# Nanobody design against an Ornithinimicrobiaceae DUF892 family protein

The target is a DUF892 family protein from Ornithinimicrobiaceae.

Target sequence: MGNESPGQRAEDLPERELLQIYLQDHLSGATGLLQRLTMMRDHDDDLPVAAEIAQLEQEVREDRQTLVDVIRTLGLRPSPAKLLLARAGEMAGRLKLNGRVRRRSPLTPLLELEVVQAGISGKSGLWRSLAVHAGALGLDAEEFRALEERALRQLDDVVAAHRRLTRGAFG

Starting nanobody, numbered sequentially rather than by an antibody scheme: QVQLVESGGGLVQVGGSLRLSCVVSGSSFFLGTAGWYRQAPGKRREMVADIDHKSITKYAGSVKGRFTISRDNAKKTSYLQMNNVKPEDTGVYYCRLEPSGDYWGQGTQVTVSS

Computed backbone of the complex, before any changes:
């Protein structure tokens, strides 16, 4: 009769340390995306797409808070050192922008929308990954699918705003 | 921002039933733990029941077997079904949402009459 202990059962749960890295990196990206949209809302309010930028800023703010809530619900915590460095980097970036006079060109808002487009595309991938793993995490996959659809609509909105804005950017 | 609105309180006879509702707005309700607390006159606020994001429930011993907490994430609502109520169930009932901040409703009065 064998005396072998059963091996550890494989868990269907995502690797928690990789999940923590993934979500924290996206939170850092979401923070930068939100900051850029806030600056565009505040400084580019005379553009034809100002209303679209303001609406997108509000929606991205809500989506960032949802990610914060996901991280807390899963019991994941940012490293205090990483949090302090991220906040110091954000403040240094704000001071650099505020402390330097940079000539804005007609291209600046267009290029900023392209960066925003990349950020929202990354967010859609975040929600898709969470939808795929939601069951194993004890979360509702349909809520994350709805967040992915929202991100895809936001992407369409950015593209439409970019199309409108590019007509004036070179002339 | 986040608002919690209780409803369903009122007067109920001993042994009767009452259903409380808490509608949540402006939050990621599906990620939170919804709870019900109560406070009788002259007493401390006490936990009655909670239900986490996995629908795992906890109950105070004084209500176990008589009260049932549930949630409907599509409606962003938690419910407290109060059956076989007793005079000691009289008090102001508050809903709570954690951990997305420590949010509380304004309270709804439940009065159990003999």
């Amino acid at each position: 009769m064998g005396n072998e202990s059963p091996g550890q059962r494989a868990e269907d749960l995502p690797e928690r340390e990789l999940l923590q890295i993934y979500l924290q990196d996206h939170l850092s990206g979401a923070t930068g995306l939100l900051q850029r949209l806030t600056m565009m809302r505040d400084h580019d309010d005379d553009l034809p797409v100002a209303a679209e930028i303001a609406q997108l800023e509000q929606e991205v703010r809500e989506d960032r808070q949802t990610l914060v809530d996901v991280i807390r619900t899963l019991g994941l915590r940012p490293s205090p050192a990483k949090l302090l460095l991220a906040r110091a980097g954000e403040m240094a970036g704000r001071l650099k922008l505020n402390g330097r006079v940079r000539r804005r060109s007609p291209l600046t808002p267009l290029l900023e929308l392209e960066v925003v487009q990349a950020g929202i595309s990354g967010k859609s991938g975040l929600w898709r990954s969470l939808a795929v793993h939601a069951g194993a995490l004890g979360l509702d996959a349909e809520e994350f699918r709805a967040l992915e659809e929202r991100a895809l609509r936001q992407l369409d909105d950015v593209v439409a705003a970019h199309r409108r804005l590019t007509r004036g950017a070179f002339g | 921002q986040v608002q919690l609105v209780e409803s369903g309180g009122g007067l109920v006879q001993v042994g009767g039933s009452l259903r409380l509702s808490c509608v949540v707005s402006g939050s990621s309700f599906f990620l939170g733990t919804a709870g019900w607390y109560r406070q009788a006159p002259g007493k401390r606020r006490e936990m009655v029941a909670d239900i986490d994001h996995k629908s795992i429930t906890k109950y105070a011993g004084s209500v176990k077997g008589r009260f049932t907490i549930s949630r409907d994430n599509a409606k962003k609502t938690s419910y407290l079904q109060m059956n076989n109520v007793k005079p000691e169930d009289t008090g102001v009932y508050y809903c709570r949402l954690e951990p997305s901040g420590d949010y509380w409703g304004q309270g709804t009065q439940v009065t159990v009459s003999s």

Every structure and outcome here comes from prediction, not from measurement.

Mutant 1. Predicted binding after S28N and I56D is stronger than for the starting nanobody, which cannot be placed reliably on the target. In CDR1, N28 rests against target T66 and hydrogen-bonds to both T66 and D69, helical neighbours whose hydroxyl and carboxylate suit an amide. D56, in CDR2, makes no lasting contact, though that does not rule out a contribution. With both mutations, this becomes the working design.

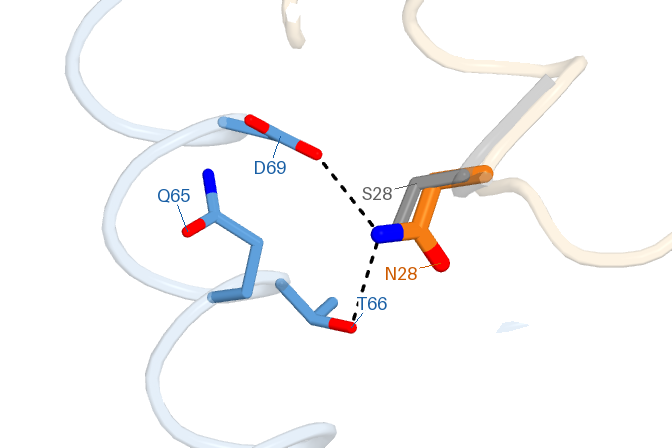
S28N beside target Q65, T66 and D69, with the old side chain in gray, the new one in orange and target residues in blue. Dashes in these pictures mark polar contacts in a single prediction; the text counts only contacts that most of the models share.

Mutant 2. Carrying F30R and H53Y, the binder is predicted to bind far less well than the working design. F30 in CDR1 lies against target E143 and F144, and H53 in CDR2 against target T73 and L139; the mutant has no dependable docking position. Arginine could in principle pair with target E143, but may be a poor substitute for a ring beside F144. The larger tyrosine could also be responsible.

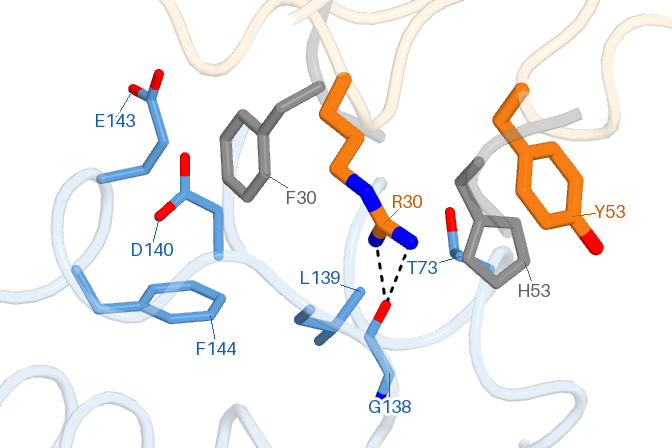
F30R and H53Y with target T73, L139, E143 and F144.

Mutant 3. With F30S and P99D, predicted affinity falls far below the working design's, and the binder's placement becomes uncertain. Serine offers little to replace the ring against target E143 and F144. In CDR3, P99 only grazes target R72, and an aspartate there might be repelled by the nearby target D69.

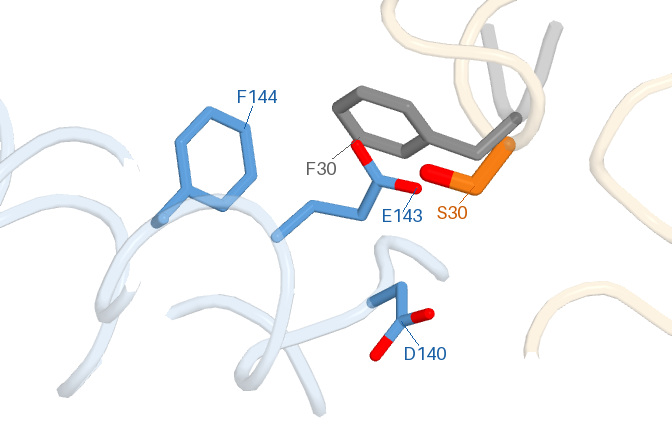
F30S beside target D140, E143 and F144.

Mutant 4. Owing to K54R and P99I, the modelled complex strengthens. In CDR2, K54 has no steady partner, whereas R54 reaches G138 in a target loop. I99 replaces proline's glancing contact with packing against target D69 and a backbone hydrogen bond to target R72. Removing proline frees the backbone, which may help that bond form, although either mutation could supply the gain. Both enter the working design.

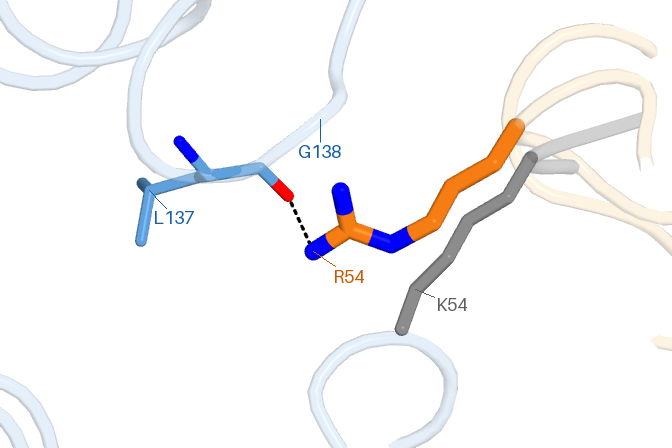
K54R next to target L137 and G138.

Mutant 5. Predicted binding after F30K and S100L is much weaker, and no reliable arrangement emerges. The mutations remove both the ring that meets target E143 and F144 and the CDR3 hydroxyl that hydrogen-bonds to target D69. Lysine lacks a flat packing face and leucine's side chain cannot donate a hydrogen bond, so both are plausible causes.

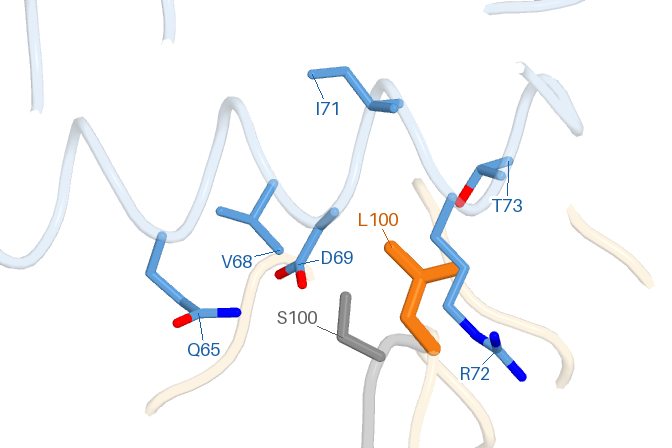
S100L laid onto the earlier design's pose, near target V68, D69 and R72.

Mutant 6. With N28F and I99R, the binder is expected to be severely impaired relative to the working design, and it cannot be docked with confidence. Phenylalanine cannot reproduce N28's hydrogen bonds to target T66 and D69. Arginine in place of I99 might attract target D69, but also brings positive charge toward target R72.

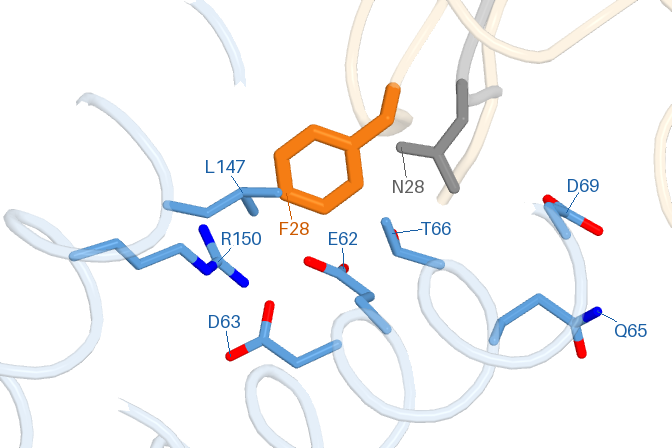
N28F among target residues including Q65, T66 and D69.

Mutant 7. For I99H and S100R, computed affinity is greatly diminished. H99 touches and hydrogen-bonds to target D69, but loses the backbone bond to target R72. R100 trades serine's hydrogen bond for a salt bridge to target D69, while sitting close to the like charge of R72. Elsewhere, binder L31 loses its backbone bond to target T73 and its contact with target L139, as binder N73 gains contacts with target D140 and E143. Repulsion and lost backbone bonds may outweigh these gains.

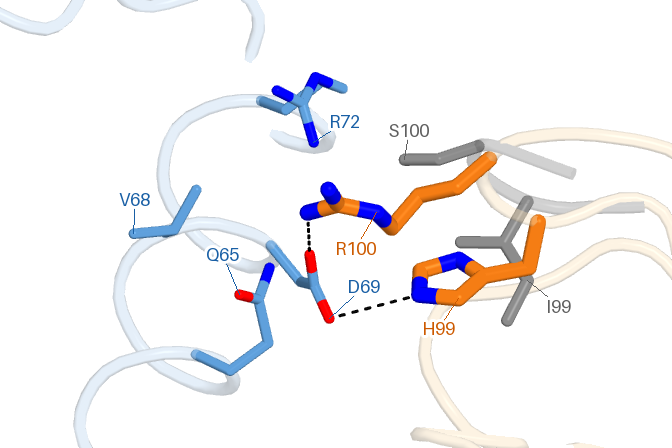
S100R and I99H near target D69 and R72, with the old binder laid onto the new pose.

Mutant 8. N28H and R54F weaken the predicted complex sharply, leaving its geometry unresolved. Histidine can form hydrogen bonds, but its ring may not fit target T66 and D69 as asparagine does. Phenylalanine also puts a rigid, nonpolar group where flexible R54 meets target G138, and the two effects cannot be separated.

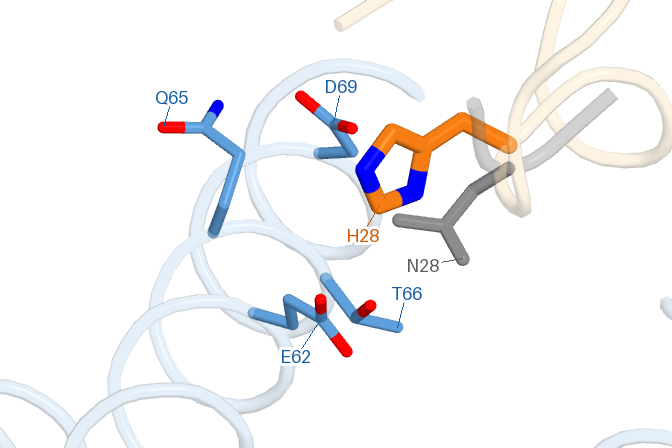
N28H with target E62, Q65, T66 and D69.

Mutant 9. Binding after N28P and R54K is predicted to be weaker. P28 sits against target T66 and D69 but hydrogen-bonds to neither, as proline has no donor to offer. K54 only brushes target G138. The lost polar bonds are a plausible cost, as is proline's constraint on CDR1.

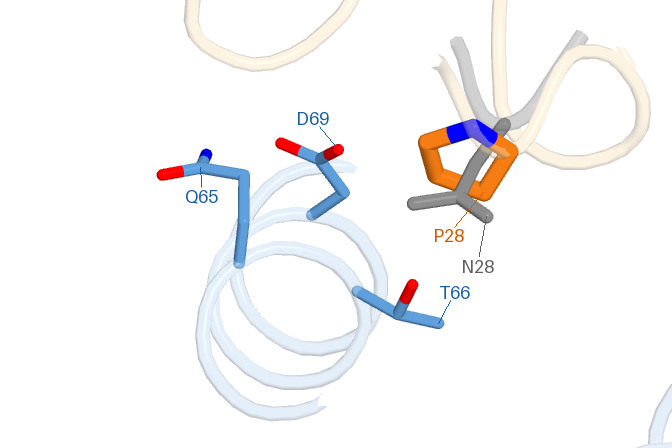
N28P beside target Q65, T66 and D69.

Mutant 10. Carrying R54K and I99V, the binder is essentially unchanged in predicted binding. Valine, branched like isoleucine but one carbon smaller, still leans on target D69. The backbone bond to target R72 disappears, K54 scarcely reaches target G138, and binder L31 loses target L139, so these contacts appear dispensable here. The working design keeps R54 and I99.

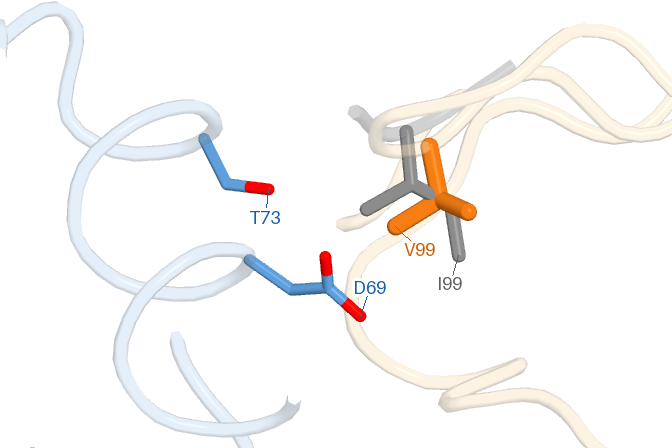
I99V with target D69 and T73.

Mutant 11. With F30Y and S100D, expected affinity drops far below the working design's, and no trustworthy placement remains. Aspartate replaces a hydrogen-bond donor to target D69 with a like charge, which probably repels it. Tyrosine keeps the ring that meets target E143 and F144, so this pair does not reveal whether its added hydroxyl is harmful.

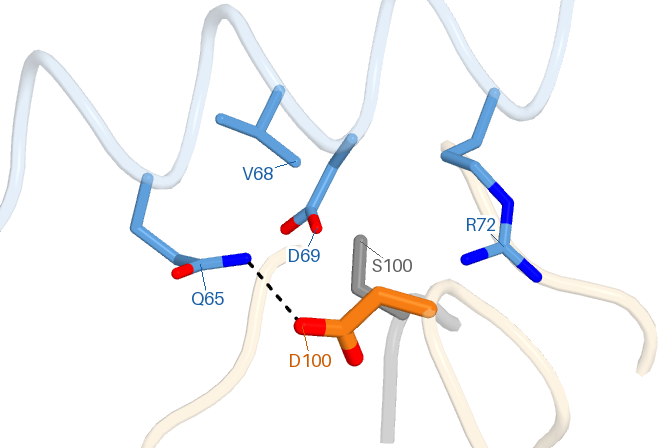
S100D near target Q65, V68, D69 and R72.

Mutant 12. After N28S and R54K, the modelled complex holds about as well as before, and neither mutation is adopted. S28 keeps the hydrogen bond to target T66 but not to D69, K54 contacts target G138, and binder N73 gains a hydrogen bond to target D140. This mutant differs from mutant 9 only at position 28, which points to proline as the liability there. A small polar side chain seems sufficient.

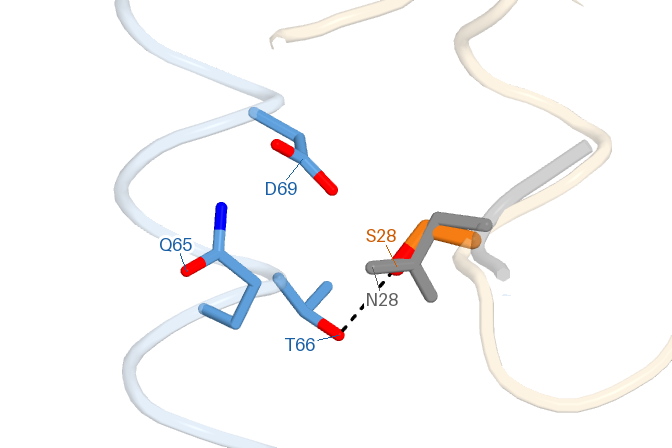
N28S beside target Q65, T66 and D69.

Mutant 13. Predicted binding after N28R and L31I is much weaker. R28 gives up target T66, lying instead along target Q65 and D69 and forming a salt bridge with the latter. In CDR1, I31 retains leucine's contacts with target D69 and V70 and the backbone bond to T73, while exchanging target L139 for packing against T66 and T73. Binder N73 also gains a hydrogen bond to target D140. These contacts do not explain so large a loss.

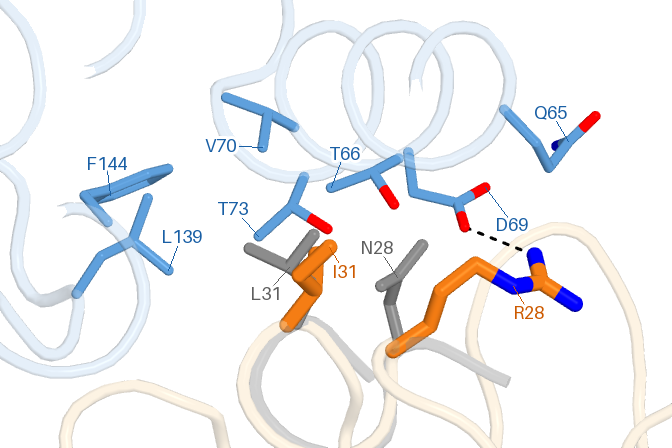
L31I and N28R with target Q65, T66, D69, V70, T73 and L139.

Mutant 14. Carrying F30W and I99V, the binder improves on the working design in predicted binding. W30 preserves the contacts with target E143 and F144, and its larger ring system extends to target D140. V99 keeps both the contact with target D69 and the backbone bond to target R72. Since valine brings no evident gain in mutant 10, tryptophan's broader surface is the likelier cause, though it is not tested alone. Both mutations join the working design.

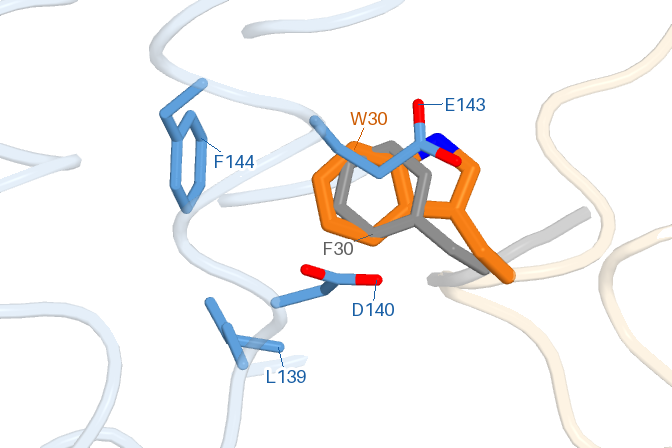
F30W beside target L139, D140, E143 and F144.

Mutant 15. For R54T and V99Y, computed affinity is sharply reduced, and the binder has no well-defined position. In the working design, R54 now hydrogen-bonds to the backbone of target L137, which threonine is probably too short to reach. Tyrosine may be too bulky for the place V99 occupies against target D69.

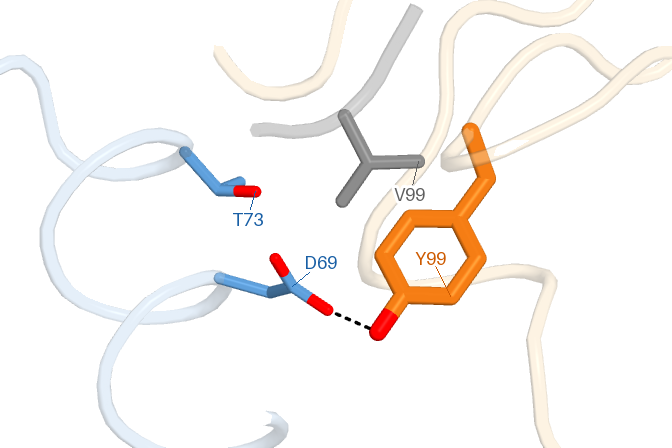
V99Y with target D69 and T73.

Mutant 16. Owing to L31V and S100T, the predicted complex weakens. V31 keeps target D69 and the backbone bond to T73, but touches target L139 instead of V70. T100 preserves the hydrogen bond to target D69 and adds contact with R72. Binder W30 shifts from target D140 to L139, while binder H53 and R54 pick up target L139 and G138, respectively. The shorter valine may seat CDR1 less well against the helix, despite these additions.

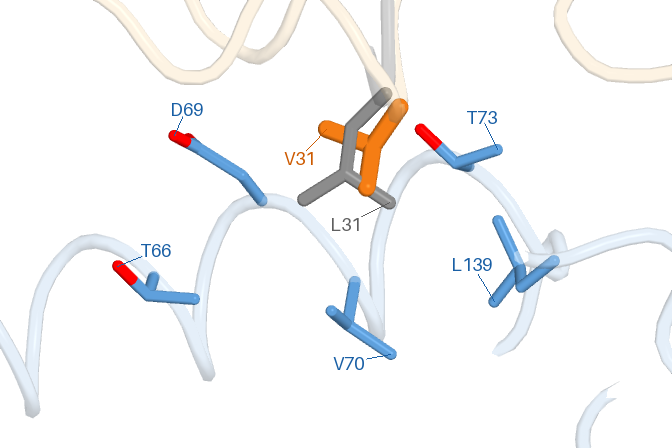
L31V among target T66, D69, V70, T73 and L139.

Mutant 17. Binding after L31R and S100F is predicted to be far weaker, and the nanobody docks differently. R31 leaves leucine's site at target D69, V70 and T73 to form a salt bridge with target E143 and touch A146. F100 loses serine's hydrogen bond and lies across target T66, D69, V70, L139, E143 and F144, much of the surface CDR1 otherwise covers. This suggests that the partly nonpolar patch accepts a ring more readily than a charge.

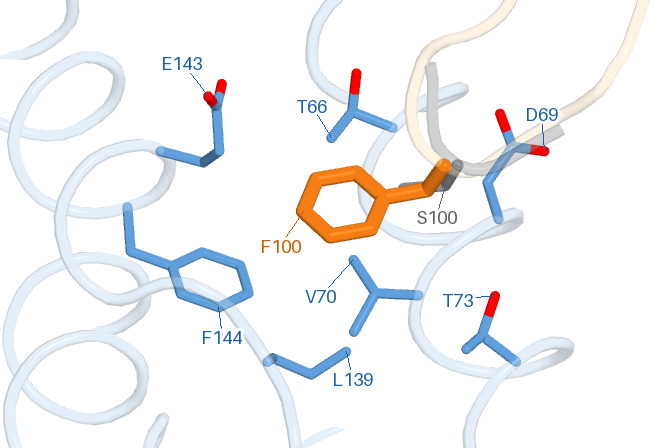
S100F near target D69, V70, L139 and F144, with the old binder laid onto the new pose.

Mutant 18. With V99L and S100T, the binder roughly matches the working design in predicted binding. L99 stays against target D69 without the backbone bond to target R72. T100 maintains the hydrogen bond to target D69 and also touches V68. Keeping an aliphatic residue and a small hydroxyl seems enough, and the tolerance of threonine here makes L31V the likelier problem in mutant 16. Neither mutation is carried forward.

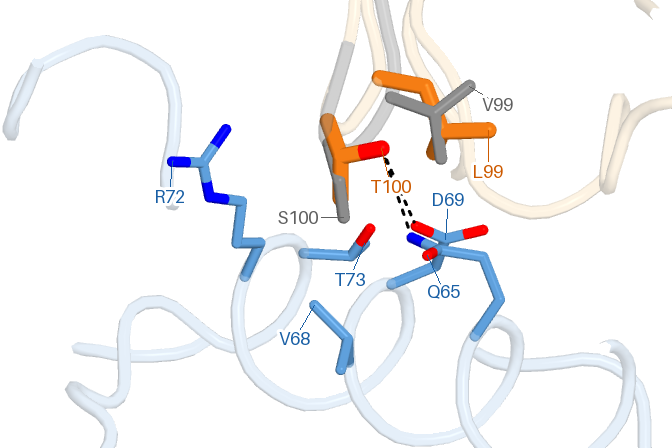
S100T and V99L with target V68, D69, R72 and T73.

The best design overall is mutant 14, which differs from the start by S28N, F30W, K54R, I56D and P99V. Its interface is modelled with confidence, and its predicted binding is far better than the starting nanobody's.

Final sequence: QVQLVESGGGLVQVGGSLRLSCVVSGSNFWLGTAGWYRQAPGKRREMVADIDHRSDTKYAGSVKGRFTISRDNAKKTSYLQMNNVKPEDTGVYYCRLEVSGDYWGQGTQVTVSS

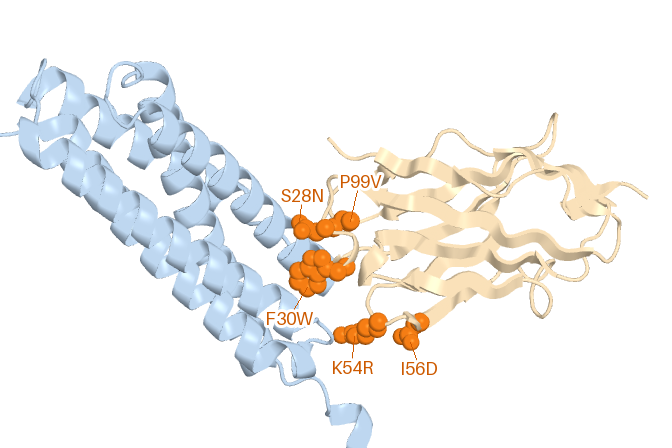
The whole final complex, with the target in pale blue, the binder in pale orange and side chains that differ from the start as orange spheres.

The predictions favor a binder that covers the target's helical face from T66 to T73 together with the neighbouring stretch from L137 to F144. In CDR1, they favor a small polar residue, asparagine or serine, at position 28 to bond with target T66. Position 30 does best with phenylalanine or, probably better, tryptophan against target E143 and F144, and position 31 with leucine against target D69 and V70.

In CDR3, they favor valine, isoleucine or leucine at 99 and serine or threonine at 100, both meeting target D69. Binder E98 forms a salt bridge with target R72, though its importance is untested. In CDR2, H53 rests on target T73, and either arginine or lysine serves at 54 beside the target loop.

The designs that fare poorly carry proline or bulky residues at 28, lose the ring at 30, replace leucine at 31, or put charged or aromatic side chains at 99 or 100. Because the mutations come in pairs, most of these warnings are inferences. Even so, every mutant that gains a salt bridge to target D69 or E143 is predicted to bind much more weakly, so the predictions favor close fit and small hydrogen-bond donors over simply matching this target's charges.